# Mutating a minibinder against a cytidyltransferase-like protein

The binder covers a surface of helix, strand and loop on a cytidyltransferase-like domain-containing protein from Actinomycetes. The patch is largely nonpolar, with exposed aromatic rings and a few charged groups. All structures here are modeled, so read each effect on binding as a prediction, not a measurement.

Target: MMERDGKDSKVGKDTHAVWTGRFQPPHTGHFHILRHSIEHLQMPHAAVLTAHFGWESEGAYGRHSREAYHPHRNPFTPWERATLMRLGLEEYGLQDQVTVSVAPRHDIGWDLVTGFYPPDRIICLTEKDDFERVKADLWRARGERVHVFRDVGADVLTTTEIRRRVASGEDWRNYVPPASHAYFIAIDGPHRAFGTGISVQRFPDTPAPA

Starting binder: MKTEAEKIVDRAIENGDDDNLEFLDDYINFLVYNGSGIKASDLYPLQIEVLEVMSKRYGGQSPEFQRWLRETQ

Modelled complex:
Amino acid sequence: MMERDGKDSKVGKDTHAVWTGRFQPPHTGHFHILRHSIEHLQMPHAAVLTAHFGWESEGAYGRHSREAYHPHRNPFTPWERATLMRLGLEEYGLQDQVTVSVAPRHDIGWDLVTGFYPPDRIICLTEKDDFERVKADLWRARGERVHVFRDVGADVLTTTEIRRRVASGEDWRNYVPPASHAYFIAIDGPHRAFGTGISVQRFPDTPAPA
Amino acid sequence: MKTEAEKIVDRAIENGDDDNLEFLDDYINFLVYNGSGIKASDLYPLQIEVLEVMSKRYGGQSPEFQRWLRETQ
């Protein structure tokens, strides 16, 4: 049995609110949700980025898995996403409230996956669609505490809506944190995420992951 | 007697969870080779234990992982 040494420091239980997802890429909507969540739950947070190894594998989400994890929707490696996430957290001053980690698909090999989450946790989800409901059901079936946000702000955009807007001519820079722009360009992010015809120049000093 | 981390890795191997095993190996490579800024103190204890078992049994990166572990405590 593993015990946390910090309990003797008079600090209360170190429960983390967890937002898990694909983050392809991390965008302004995601950081809005994280800020909203921090303001409402008043506890440490974790962003757990789902690795997409095994997108063809049958998992507990079935058909939802193949759509959600398909490579054309998931152009960025987990490590690229972790870098983008850290840069965005710094941009918005959230780096001290939100940790970043990477975990395998949570609907495959449950025992392996959950070891990569904060050991004392509440899984946070929205009510935005049927997939979020299926996710909530699975997390609860596995014994996890789930907090579902009914409203995260009227103007929070999904990745799908952002991609639609950029495809219609909007500037992708409006949707990616400014601190992430140089790295995002360096990894050919605009083309990989949005299919724009932007020619990407290699930067001599590509920023190191944070 | 097996630790929890050893049981987890052994089950993944026994079940042929190749995608999850590839993830673990790739994560180890990321930690040890790119100066990611991730410290061992940033990871959860069970996570470290799983990666350590994996580094010894599957990826062959045990010396590199141990170096990373020592340097980023």

Mutations are always in the 73-residue binder. Each variant is built on and compared with the baseline, the best design up to that point.

## 1. E22W

E22, on the binder's second helix, rests against the target's F53. Does predicted binding get worse or better with E22W?

Much worse, and the model cannot place the binder reliably. Tryptophan may be too bulky here, though no new contacts are available to confirm it.

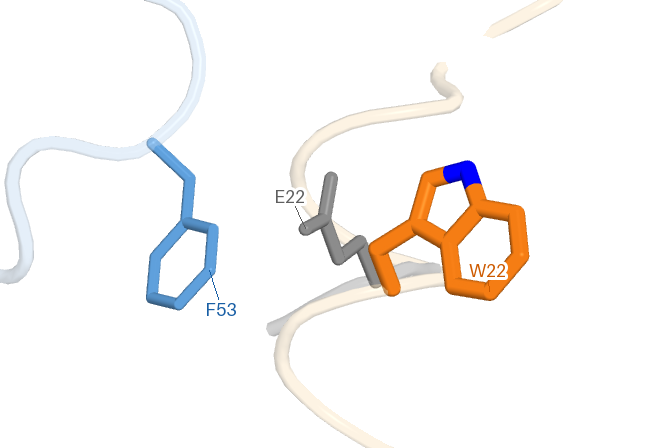
E22W overlaid on the baseline pose near F53, with the old side chain gray, the new one orange and target residues blue. Here and below, any dashes link polar atoms that lie close in one sampled model; a bond that most other predictions lack is treated as absent in the text.

## 2. R11H and P45F

R11, on the first helix, forms a salt bridge with the target's D111; P45, on the third, has no lasting contact. True or false: with R11H and P45F, predicted binding weakens.

True, greatly, and no dependable pose emerges. Histidine is shorter and mostly uncharged, a poor substitute in a salt bridge, but P45F could also contribute.

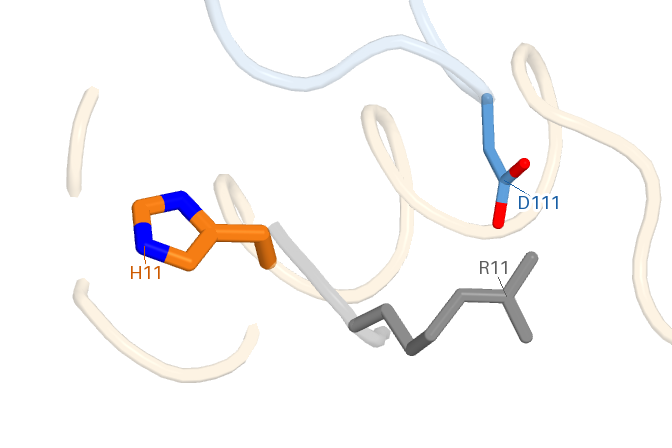
R11H overlaid on the baseline pose, with the target's D111.

## 3. R11Y and I38Q

R11 pairs with the target's D111, while the binder's loop residue I38 grazes the target's R86. Does the R11Y, I38Q variant retain less predicted affinity than the baseline?

Yes, far less, and its placement is uncertain. Lost charge pairing and a more polar loop are both plausible causes.

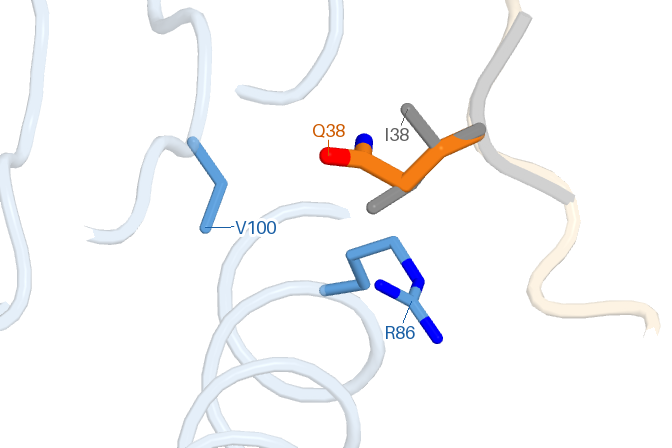
I38Q with the target's R86 and V100.

## 4. Y44S

Y44, in a binder loop, lies against the target's F116, Y117, P118 and P119. Is Y44S expected to help or hurt binding?

It is expected to hurt badly, leaving no trustworthy pose. Serine is probably too small to cover this run of rings.

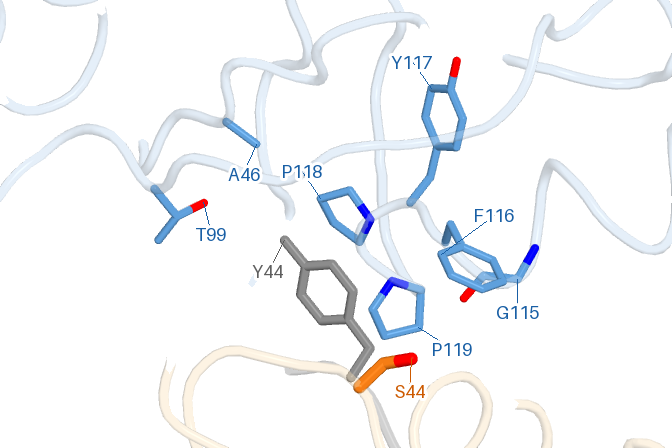
Y44S overlaid on the baseline pose, with the target's G115 through P119.

## 5. R11Y and D26T

Alongside R11's bridge to the target's D111, second-helix D26 touches the target's F53 and W79, hydrogen-bonding to the latter. True or false: R11Y with D26T lowers predicted affinity.

True, it is lower. Y11 finds no steady partner, and T26 keeps only F53. Either lost polar interaction could account for the decline.

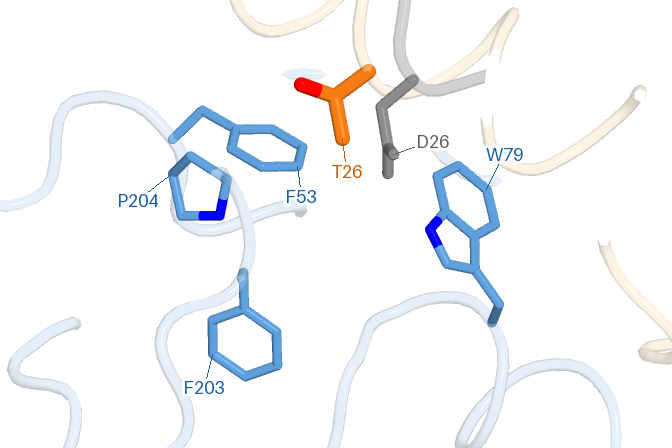
D26T with the target's F53 and W79.

## 6. F23H and Q47W

Second-helix F23 nestles among the target's A51, F53, V102, A103, P104 and F116, and third-helix Q47 also meets F116. Does the F23H, Q47W variant hold less modeled affinity?

Yes, much less, with no reliable docking. Histidine may be too polar for the pocket, or tryptophan too large beside F116.

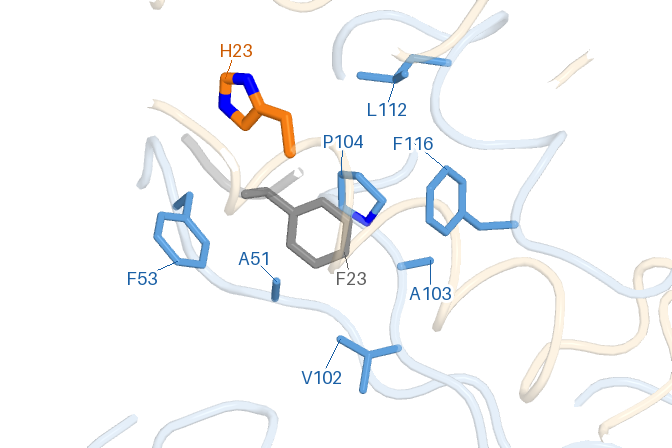
F23H overlaid on the baseline pose, with target residues including F53, V102 and P104.

## 7. F23N

Here F23, in that same nonpolar pocket, changes alone. Does F23N make predicted binding worse or better?

Far worse, and the pose is again unresolved. A small polar amide presumably cannot replace the ring's broad hydrophobic surface.

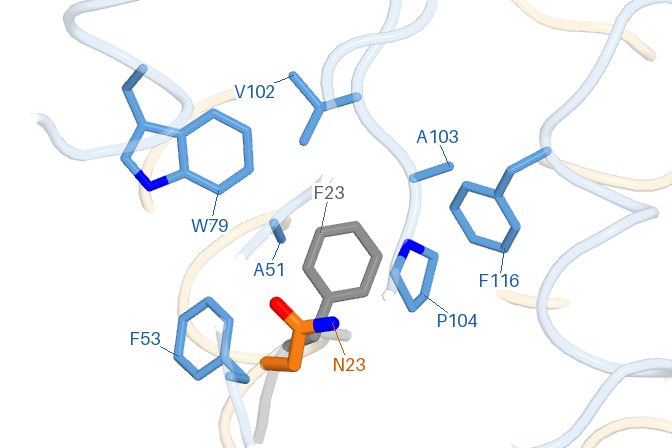
F23N overlaid on the baseline pose, with target residues including A51, F53 and V102.

## 8. F30N and L46R

Second-helix F30 leans on the target's W79, and third-helix L46 on the target's G115. True or false: with F30N and L46R, the binder is predicted to bind less well.

False; predicted binding improves, and this variant becomes the baseline. N30 keeps the W79 contact and adds a hydrogen bond, R46 still meets G115, and the binder's I38 now reaches W79. An amide can accept a bond from the indole NH, which may explain the gain, although neither mutation is tested alone.

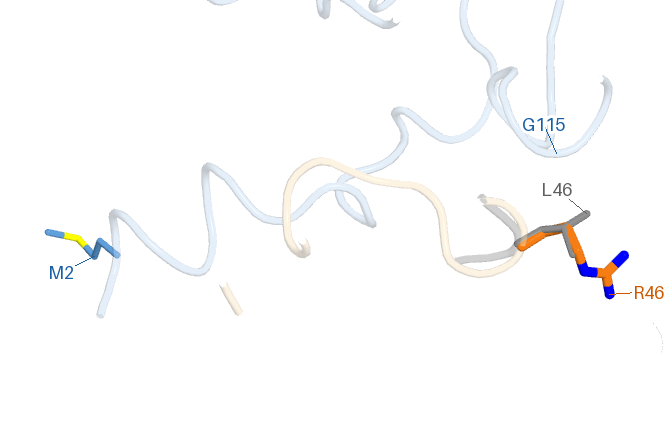
L46R with the target's G115 and M2.

## 9. F23W and N30A

F23's pocket now includes the target's P78, and N30 hydrogen-bonds to the target's W79. Does the F23W, N30A variant keep less predicted affinity?

Yes, far less. W23 stays in the pocket but loses P78, while A30 touches W79 without the hydrogen bond. The binder's R11 also loses its salt bridge, and Y44 leaves the target's F116. The larger ring may unsettle the fit, but the missing bond could matter too.

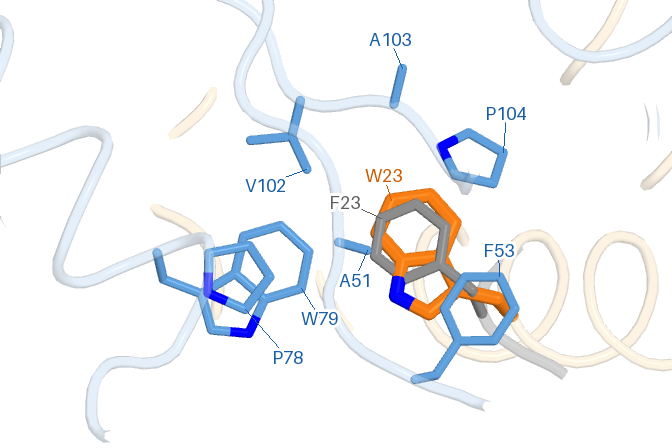
F23W with target residues including F53, P78 and P104.

## 10. I8F and Y27R

First-helix I8 contacts the target's D111 and L112; second-helix Y27 contacts the target's W79, V102 and F116. Do I8F and Y27R strengthen or weaken modeled binding?

They weaken it sharply, and the binder has no credible placement. Arginine would put charge among nonpolar groups, and phenylalanine may crowd L112.

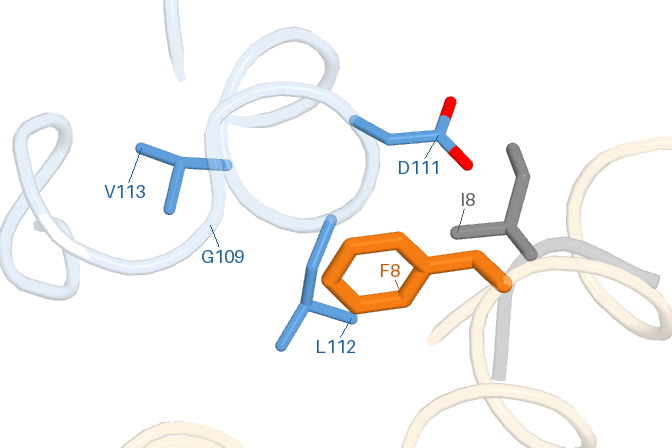
I8F overlaid on the baseline pose, with the target's D111 and L112.

## 11. F23I and Y27M

F23 fills its pocket, and Y27, one turn along, spans the target's W79, V102 and F116. True or false: F23I with Y27M reduces predicted affinity.

True, by a wide margin. I23 reaches only the target's F53 and P104, and M27 only V102. A new salt bridge from the binder's D42 to the target's R86 appears, but R11's is lost. Hydrophobicity alone seems insufficient without the rings' shape.

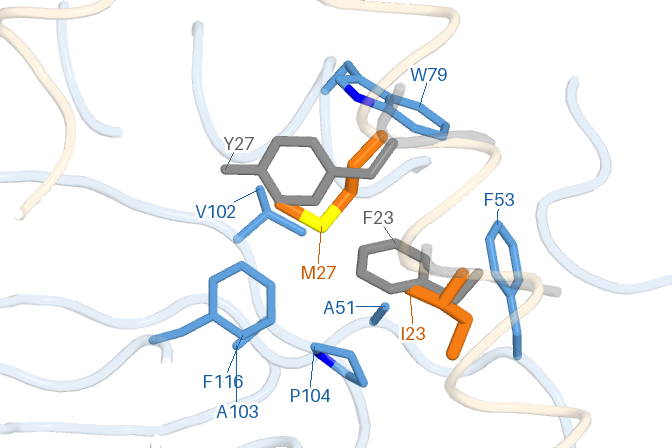
F23I and Y27M with target residues including F53, V102 and P104.

## 12. Y44F and L51W

Y44 covers the target's F116 through P119, and third-helix L51 touches F116. Does the Y44F, L51W variant retain less computed affinity?

Yes, much less. The pose shifts: F44 gains the target's V48 and S101 but loses P119, and W51 has no stable contact. The binder's D19 also loses its hydrogen bond to the target's S57. Either the missing hydroxyl or the added bulk could drive the shift.

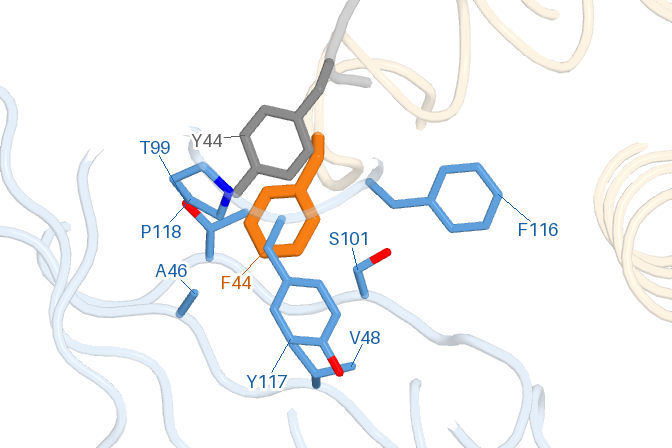
Y44F with target residues including V48, S101 and F116.

## 13. F23A and Y27F

F23 and Y27 both touch the target's V102, from the pocket and from beside W79 and F116. Is predicted binding worse or better with F23A and Y27F?

Far worse, with no convincing pose. Alanine would leave the pocket largely empty, consistent with other substitutions there; the effect of removing Y27's hydroxyl cannot be separated.

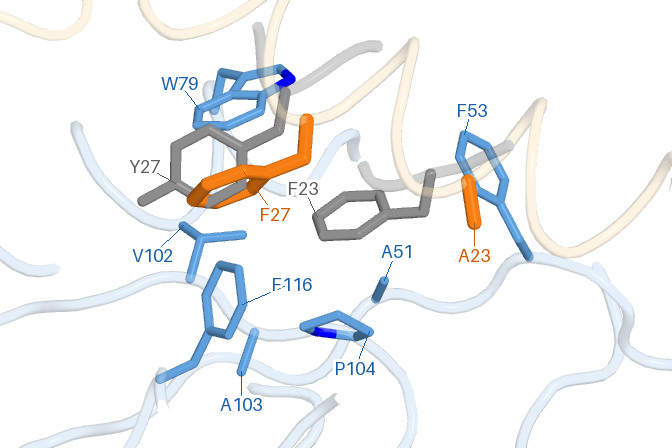
F23A and Y27F overlaid on the baseline pose, with target residues including F53, W79 and V102.

## 14. Y44P

Y44 lies along the target's F116 through P119. True or false: Y44P is expected to bind less well than the baseline.

True, far less well. P44 merely brushes the target's S101, and the binder's I38 leaves the target's W79. New polar links from the binder's G37 and D42 to the target's R86 do not compensate. Proline likely lacks tyrosine's reach and may reshape the loop.

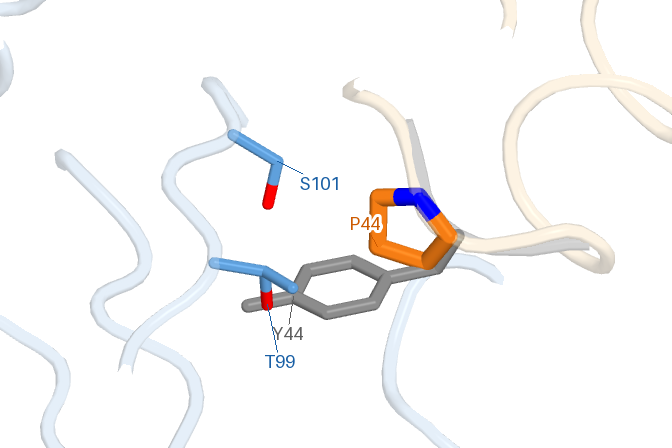
Y44P with the target's T99 and S101, the old binder overlaid on the new pose.

## 15. Q47A

Q47 sits against the target's F116. Does the Q47A variant retain less predicted affinity?

No, it holds far more and becomes the baseline. A47 still touches F116, and the binder's Y27 gains a hydrogen bond to the backbone of the target's V102. Alanine favors helices and avoids burying an amide, so it may let the binder seat more snugly.

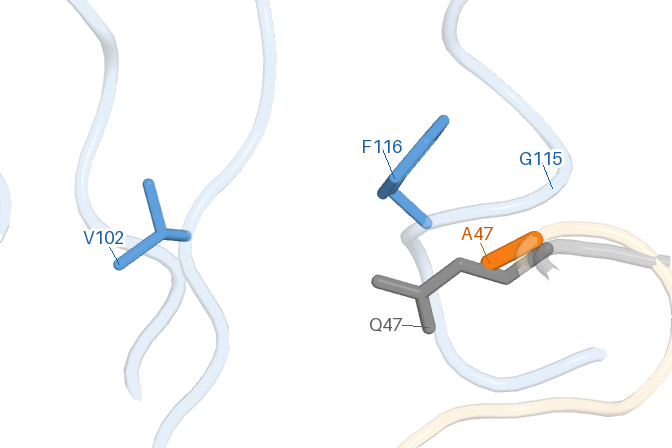
Q47A with the target's V102, G115 and F116.

## 16. I38M

I38 rests on the target's W79. Does predicted binding get worse or better with I38M?

Much worse, although M38 still meets W79. The binder's A12 loses the target's L112, and N20 trades the target's P104 and a hydrogen bond to the R105 backbone for L112. The local contact does not explain these distant changes.

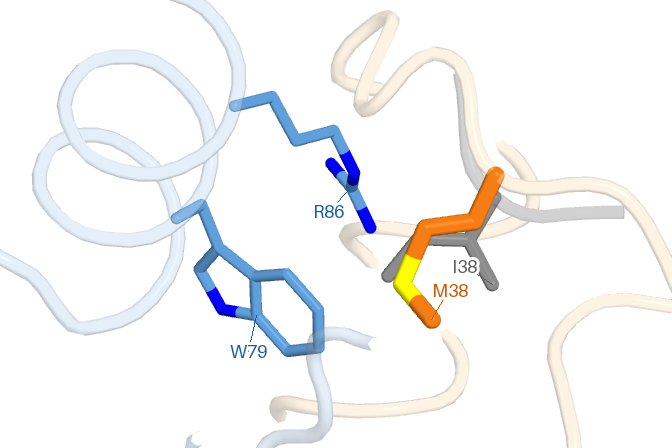
I38M with the target's W79 and R86.

## What the predictions favor

The best design carries F30N, L46R and Q47A. It is predicted to bind far better than the start, with a confidently modeled interface.

Final binder: MKTEAEKIVDRAIENGDDDNLEFLDDYINNLVYNGSGIKASDLYPRAIEVLEVMSKRYGGQSPEFQRWLRETQ

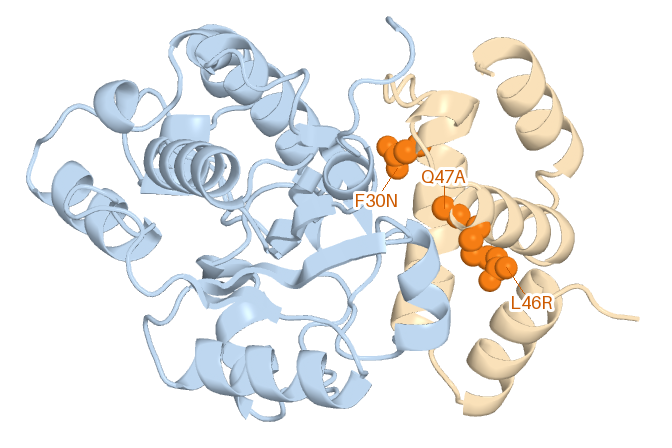
The final complex, with the target pale blue, the binder pale orange and side chains that differ from the start as orange spheres.

The predictions favor a core of binder aromatics: F23 in the pocket around the target's F53, V102 and P104; Y27 between the target's W79 and F116, bonding to the V102 backbone; and Y44 along the target's F116 through P119. The evidence is clearest for F23 and Y44, where single mutations sharply lower predicted affinity.

Beside that core, they favor a small side chain at binder position 47 and the branched I38 against the target's W79. N30, a hydrogen-bond partner for W79, and R46, by the target's G115, are supported only as a pair. R11 appears worth keeping opposite the target's D111, though it is never changed alone.

The models argue against small or polar replacements for the core rings, tryptophan at binder position 22 and methionine at 38. Larger side chains at 8, 23, 47 and 51 also fare poorly, but always alongside another mutation.